The target was a response regulatory domain-containing protein from Alphaproteobacteria.

Target sequence: MNGANLPPRLLVVEDEPLVRDLIVVELEDAGYDVLEAEDGPTALRLLAEHGDIALLFTDIRLPGGLTGWDIAEKARAIRPGLPVIYTTGYSSDDLRLVAGAHFLKKPYRPAVVIEAIGRFGLLGAA

Starting minibinder sequence: QRRIIRLANLIRKIRRYIERSRRRAAEGGEPDEEEEEQVRFYVEQLERLERRYAPALAAFAARQ

Folding the sequences together gives this model.
Amino acid sequence: MNGANLPPRLLVVEDEPLVRDLIVVELEDAGYDVLEAEDGPTALRLLAEHGDIALLFTDIRLPGGLTGWDIAEKARAIRPGLPVIYTTGYSSDDLRLVAGAHFLKKPYRPAVVIEAIGRFGLLGAA
Amino acid sequence: QRRIIRLANLIRKIRRYIERSRRRAAEGGEPDEEEEEQVRFYVEQLERLERRYAPALAAFAARQ
């Protein structure tokens, strides 16, 4: 049975359009199915609507009063053990751990992100 | 077609960011270390995107 016919679905939460466009283009090219959100409320809505999200990739600092920590906590309440990759800005040092979490510092290179996703056993469809 | 349009727009935005940063430096502004790192990063990403997607971008441009 070949499960690789269905690309893993990622949720990318990033408020900066240039940063978001760059990573989404690269992840789609690597064979992932990508849902994107520019803020916490959109991310939480997508998490509720799509039961097949396999990984959350989220900036820690987001507009609108919700952080990547808040999104990950809500996501893990629904799907315990959901892999999470956090991205941090230049001035953010408050690192909290959620089981299975990984941190990338901005500016993150797409190849590094793809490698990190692969460590969770999530490989892009060919 | 929407994916290639998004890619073309991304490349334009990256170029604009790099050009604005270089213009500020040429006008005597003192760039900080974060901006210099971001410019180097985006120069690297621009080169990668143009190399990787050159055929698709050329085909798209020819249809415009």

All structures, and all judgments of whether a mutation raised, lowered or preserved binding, were computed rather than measured.

## Mutant 1: E34A

Carrying E34A, the binder was predicted to bind the target as before. E34, on the binder's second helix, had rested against target Y90, whereas alanine made no lasting contact. That interaction therefore seemed dispensable. The starting design was kept.

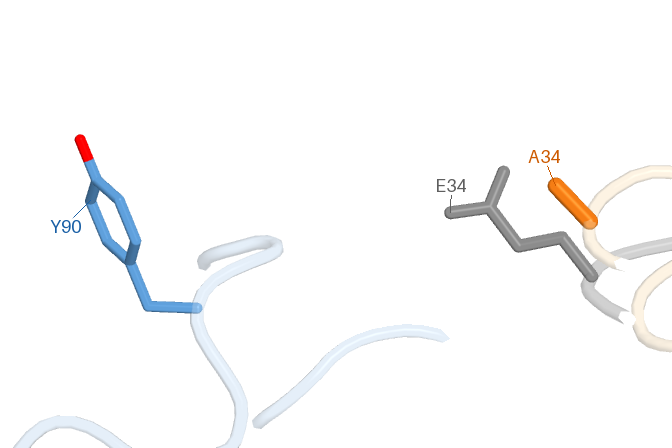
E34A near target Y90, with the old side chain in gray, the new one in orange and the target residue in blue. These views use one predicted model apiece and draw its polar contacts as dashes; a bond that most other predictions lack is treated as absent in the text.

## Mutant 2: R3F/L7W/Q38L/Y42V

Predicted binding after R3F/L7W/Q38L/Y42V was reduced. On the binder's first helix, F3 lay against target D29 without arginine's salt bridge, and W7 reached target V25 and E26. On the second, L38 met target E16 and V42 still touched target L18. Binder R6 traded its bridge to target D21 for one to E28, and binder I14 left target L18. Replacing a charge partner with an aromatic ring may have suited this acidic surface poorly. The mutant was dropped.

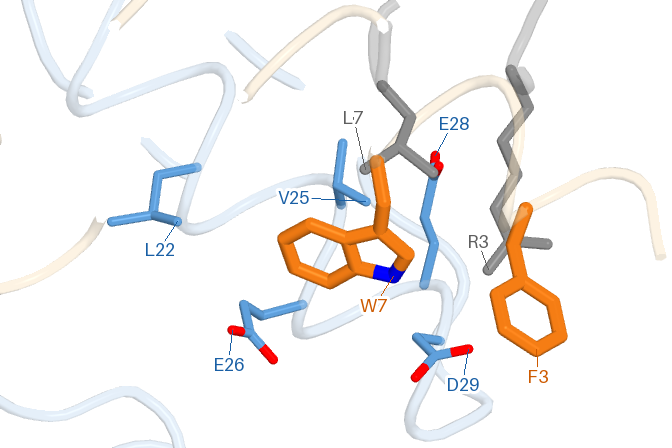
L7W and R3F beside target V25, E26 and D29.

## Mutant 3: Q38Y/Q45D/L49R

Q38Y/Q45D/L49R left a weaker predicted binder. Along the second helix, Y38 gained contact with target K106 and P107, and R49 paired with target E26. However, D45 only grazed target L22, where glutamine had packed, and binder I14 lost target L18. A carboxylate beside a hydrophobic leucine was one plausible cost. The starting design stayed.

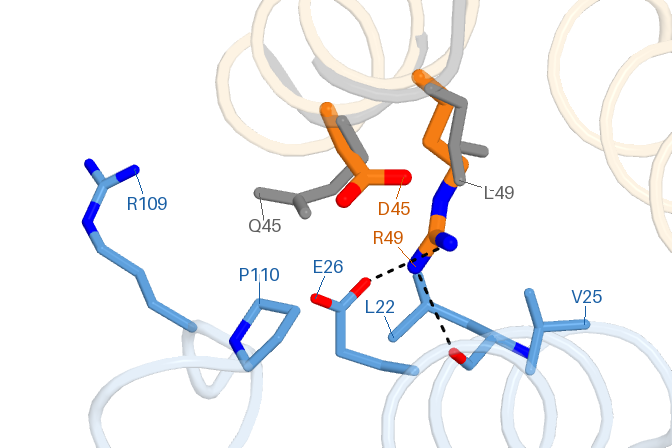
L49R and Q45D with target L22, E26 and P110.

## Mutant 4: Y42F

With Y42F, the binder was predicted to bind more readily. This second-helix tyrosine had touched target L18, and phenylalanine contacted both L18 and V19. Removing the hydroxyl probably let the ring settle into the nonpolar patch without burying a polar group. This became the best design so far.

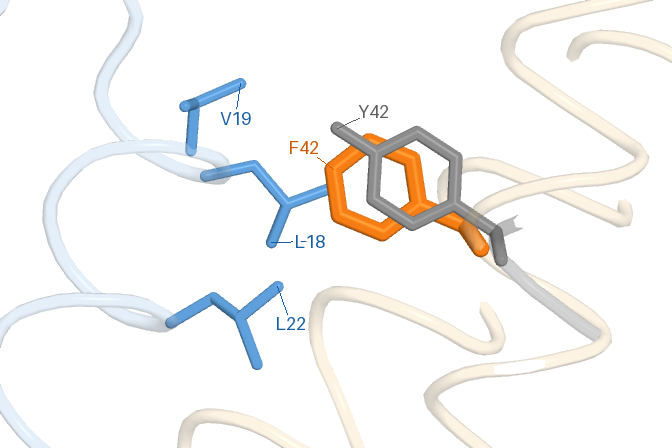
Y42F beside target L18, V19 and L22.

## Mutant 5: L7I/L10W/I14M

Modelled binding after L7I/L10W/I14M fell. On the first helix, I7 packed against target V25 and M14 kept target L18. W10 hydrogen-bonded to the backbone of target L18 but gave up leucine's contact with V25. Binder R3 gained a bridge to target D29, while binder K13 lost its bridge to target D21 and binder F42 left target L18. The bulky indole may have disturbed its neighbours. These mutations were discarded.

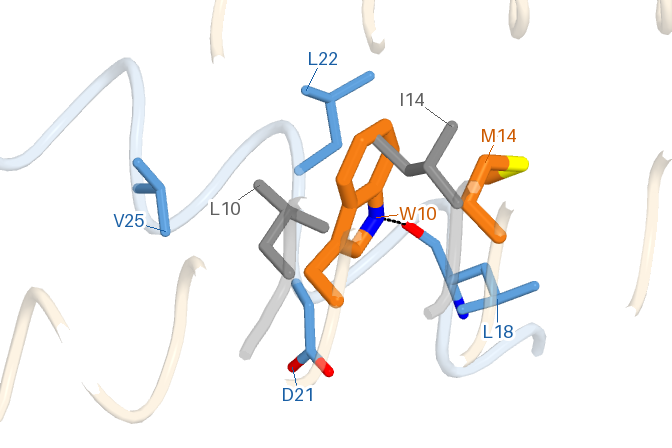
L10W and I14M with target L18, D21, L22 and V25.

## Mutant 6: E37L

E37L left an equally good binder in the prediction. The second-helix glutamate had leaned on target Y90 and P107, while leucine found no steady partner, suggesting that those contacts contributed little. The mutation was not kept.

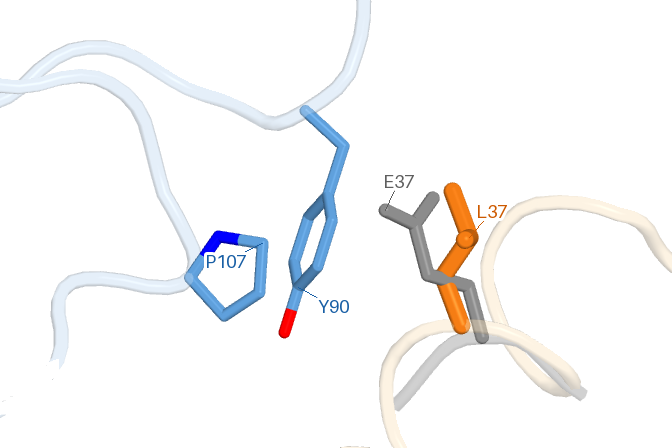
E37L near target Y90 and P107.

## Mutant 7: A8V/E34F/R52K

Given A8V/E34F/R52K, the binder was expected to bind more readily. On the second helix, K52 formed salt bridges with target E26 and D29, where arginine had reached only D29. F34 lost the contact with target Y90, and first-helix position 8 had no steady contact before or after. The added charge pairing might have helped, but no mutation was tested alone. All three were carried forward.

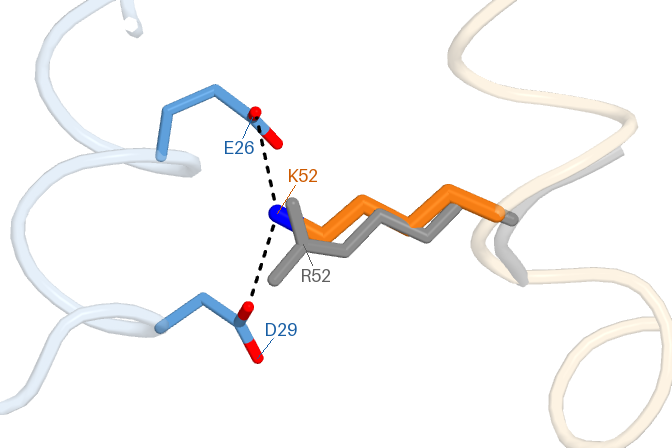
R52K with target E26 and D29.

## Mutant 8: F41I/Q45S/K52R/Y53H

Computed binding after F41I/Q45S/K52R/Y53H improved. On the second helix, I41 retained target P107, Y108 and R109 but released L22, which the binder's small S45 still touched. The restored R52 gave up target E26 and engaged both the side chain and backbone of D29. H53 kept only tyrosine's hydrogen bond to target D29.

Elsewhere, binder F34 met target K106 and P107 and binder R3 paired with target E28, though binder K13 lost its bridge to target D21. Smaller residues at 41 and 45 may have seated the helix better, but the gain could only be assigned to the whole set. This became the best design so far.

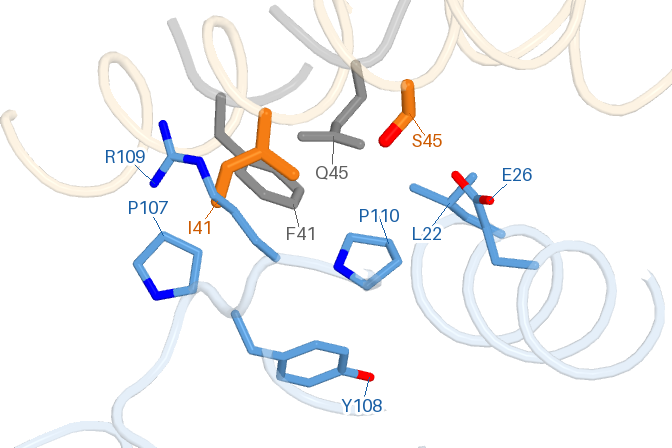
F41I and Q45S with target L22, P107, Y108 and R109.

## Mutant 9: E44D

With E44D, the binder was predicted to bind as before. The shorter second-helix side chain lost the salt bridge to target R109 and merely brushed it. Binder E37 also paired with that arginine, perhaps making the bridge redundant. E44 was retained.

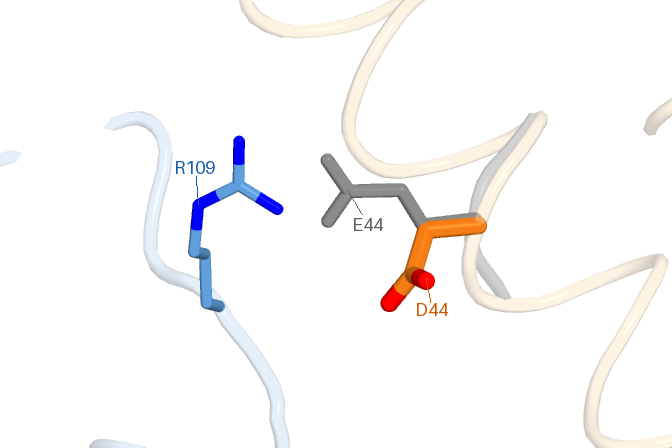
E44D beside target R109.

## Mutant 10: F34M/Q38W/S45H

Predicted binding after F34M/Q38W/S45H declined. On the second helix, position 34 moved from target K106 and P107 to G89, while W38 spread beyond target P107 to V19 and K106. H45 kept target L22, reached P110 and hydrogen-bonded to E26. Despite new salt bridges elsewhere, binder I14 lost target L18, binder R48 lost target E26, and binder R52 lost its backbone bond to target D29. The added bulk may have shifted the helices. The mutant was set aside.

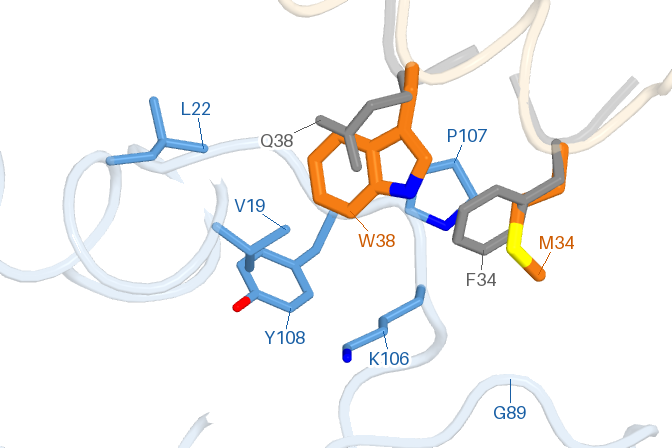
Q38W and F34M with target V19, G89, K106 and P107.

## Mutant 11: I14M/F34A/E36R/R48T

I14M/F34A/E36R/R48T left the modelled binder about equally good. First-helix M14 added target L22 to the existing L18 contact. On the second helix, A34 largely withdrew from target K106 and P107, position 36 remained without a partner, and T48 lost the bridge to target E26. Binder R52 picked up that glutamate at the cost of its backbone bond to target D29, possibly compensating. None of the mutations was kept.

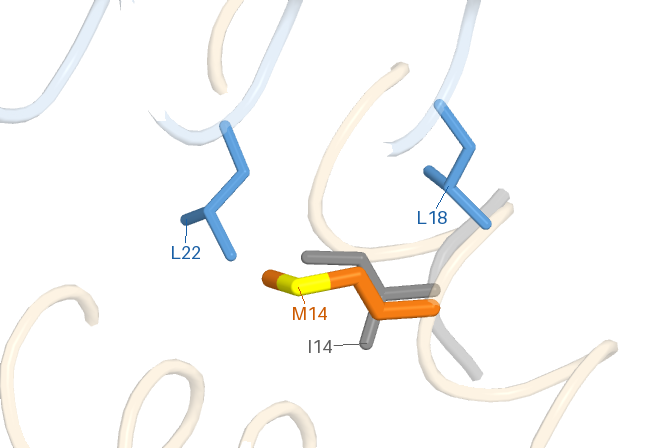
I14M beside target L18 and L22.

## Mutant 12: I14Y

Carrying I14Y, the binder was predicted to bind far less readily. The first-helix tyrosine touched target L22 as well as L18, as methionine had in the preceding mutant, so its rigid bulk or hydroxyl was the likelier problem. Binder I41 also lost target Y108, and binder R40 approached the like-charged target R109, suggesting a shifted fit. I14 stayed.

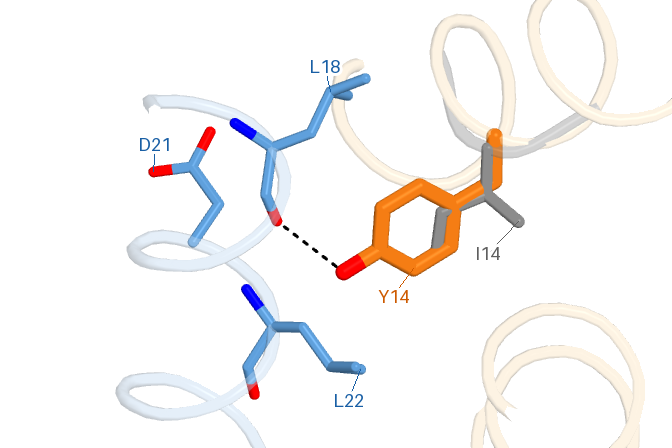
I14Y with target L18, D21 and L22.

## Mutant 13: L10N/K13H/L49R/R52K

Computed binding after L10N/K13H/L49R/R52K dropped sharply. On the first helix, N10 kept target D21 but lost L22 and V25, and position 13 remained marginal. On the second, R49 pressed against target L22 and V25, bonding to the L22 backbone and pairing with E26. K52 kept only the backbone bond to target D29. Binder I41 and S45 lost target Y108 and L22, respectively. Replacing leucines with polar residues over a hydrophobic patch probably hurt. The mutant was dropped.

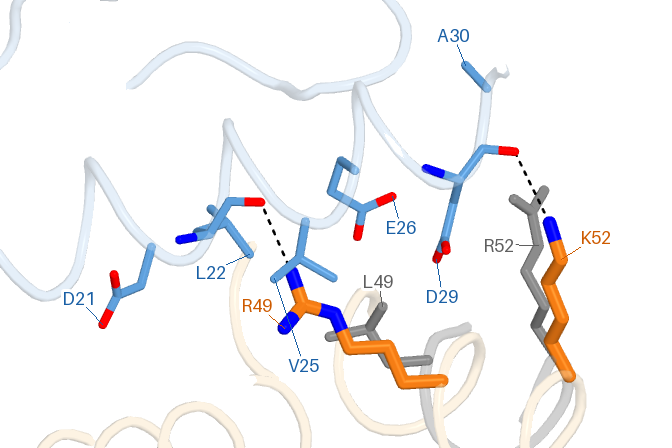
L49R and R52K with target L22, V25, E26 and D29.

## Mutant 14: R3E/L10G/E37D

R3E/L10G/E37D left a much weaker predicted binder. On the first helix, reversing the charge at position 3 removed the bridges to target E28 and D29, and G10 lost leucine's contacts with target D21, L22 and V25. Second-helix D37 kept target P107 but no longer paired with R109. Glycine also tends to destabilize helices, so packing, charge and folding could all have contributed. The best design so far was unchanged.

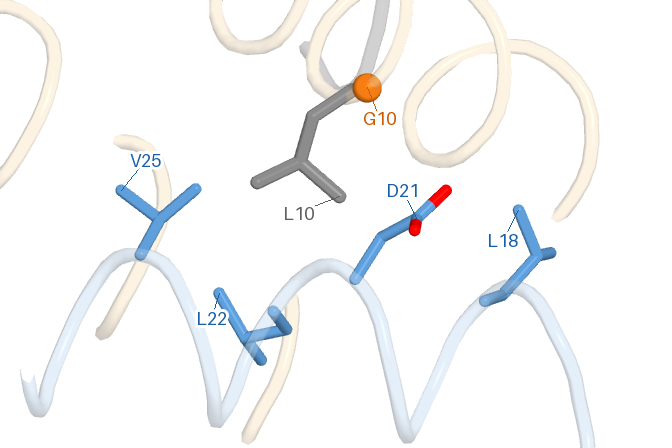
L10G opposite target D21, L22 and V25.

## Mutant 15: F34W

With F34W, the binder was expected to bind as before. The larger second-helix ring stayed on target P107 but lost K106. Like the earlier alanine mutants, this suggested a tolerant position. F34 was retained.

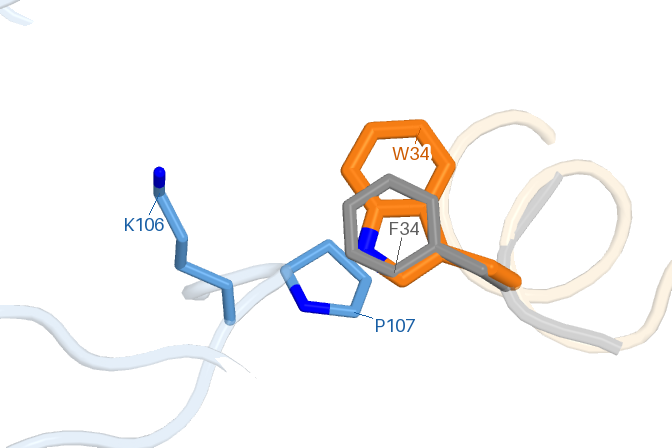
F34W beside target K106 and P107.

## Mutant 16: R15K/Y17F/R48E

Modelled binding after R15K/Y17F/R48E was essentially unchanged. On the first helix, position 15 had no steady contact either way, and F17 lay against target L18 as tyrosine had. Second-helix E48 lost the bridge to target E26. Binder R52 again took over that pairing while losing its backbone bond to target D29, which may explain why the charge reversal was tolerated. The mutations were not adopted.

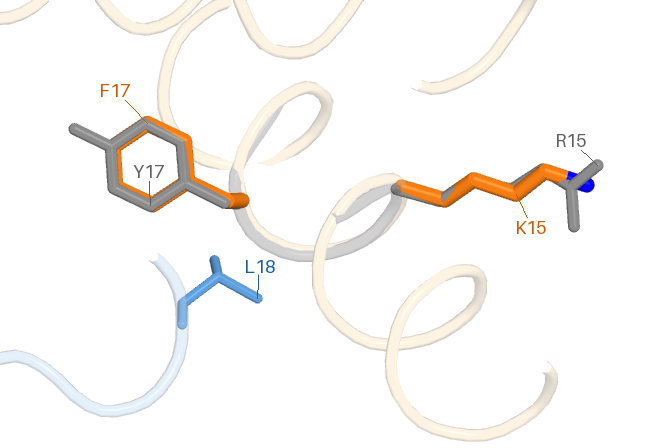
Y17F and R15K with target L18.

## Mutant 17: L7V/E44K/S45L/L49A

L7V/E44K/S45L/L49A left a far weaker binder in the prediction. First-helix V7 settled against target V25. On the second helix, K44 lost the bridge to target R109, L45 touched target P110 as well as L22, and A49 lost leucine's glancing contacts. Binder R3, I14 and E37 also lost target E28, L18 and R109, respectively. Crowding at 45 and the loss of the acidic partners of target R109 were plausible causes, though neither was isolated. The mutant was discarded.

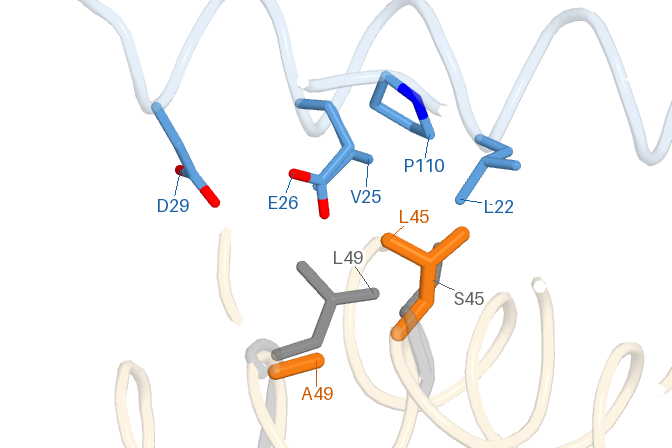
S45L and L49A with target L22, V25, E26 and P110.

## What the predictions favored

Mutant 8 was the best design overall and was predicted to bind far better than the start, from which it differed by A8V/E34F/F41I/Y42F/Q45S/Y53H.

Final sequence: QRRIIRLVNLIRKIRRYIERSRRRAAEGGEPDEFEEEQVRIFVESLERLERRHAPALAAFAARQ

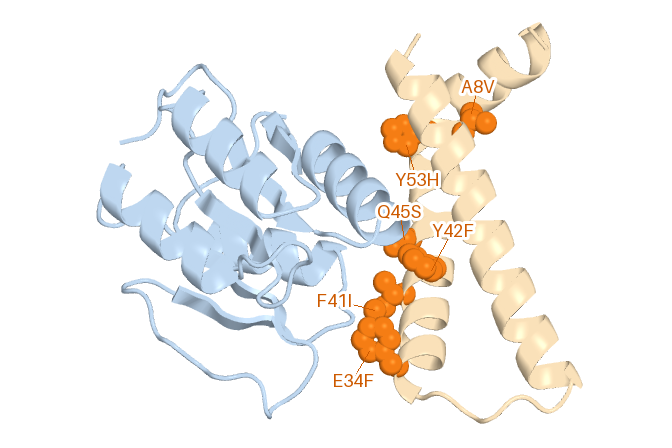
The final complex, with the target in pale blue, the binder in pale orange and side chains that differ from the start as orange spheres.

The predictions favored a closely fitted nonpolar centre over target L18, L22 and V25: leucine at binder position 10, an aliphatic residue at 14 and phenylalanine at 42. Y42F was the only gain traced to a single mutation. Beside these, binder I41 covered target P107 to R109, and a small serine sat at binder position 45.

Around that centre, the favored design matched the target's charges. Binder R3, R6 and R52 paired with acidic residues including target D21, E28 and D29, and binder H53 hydrogen-bonded to target D29. Binder E37 and E44 faced target R109. Binder positions 34 and 48 were forgiving, as were the single changes at 37 and 44.

The clearest thing to avoid was tyrosine at binder position 14. With less certainty, because they came in combinations, the predictions also disfavored replacing L10 with glycine, asparagine or tryptophan, removing the positive charge at 3, replacing L49, placing large hydrophobic residues at 38, and putting aspartate, histidine or leucine at 45.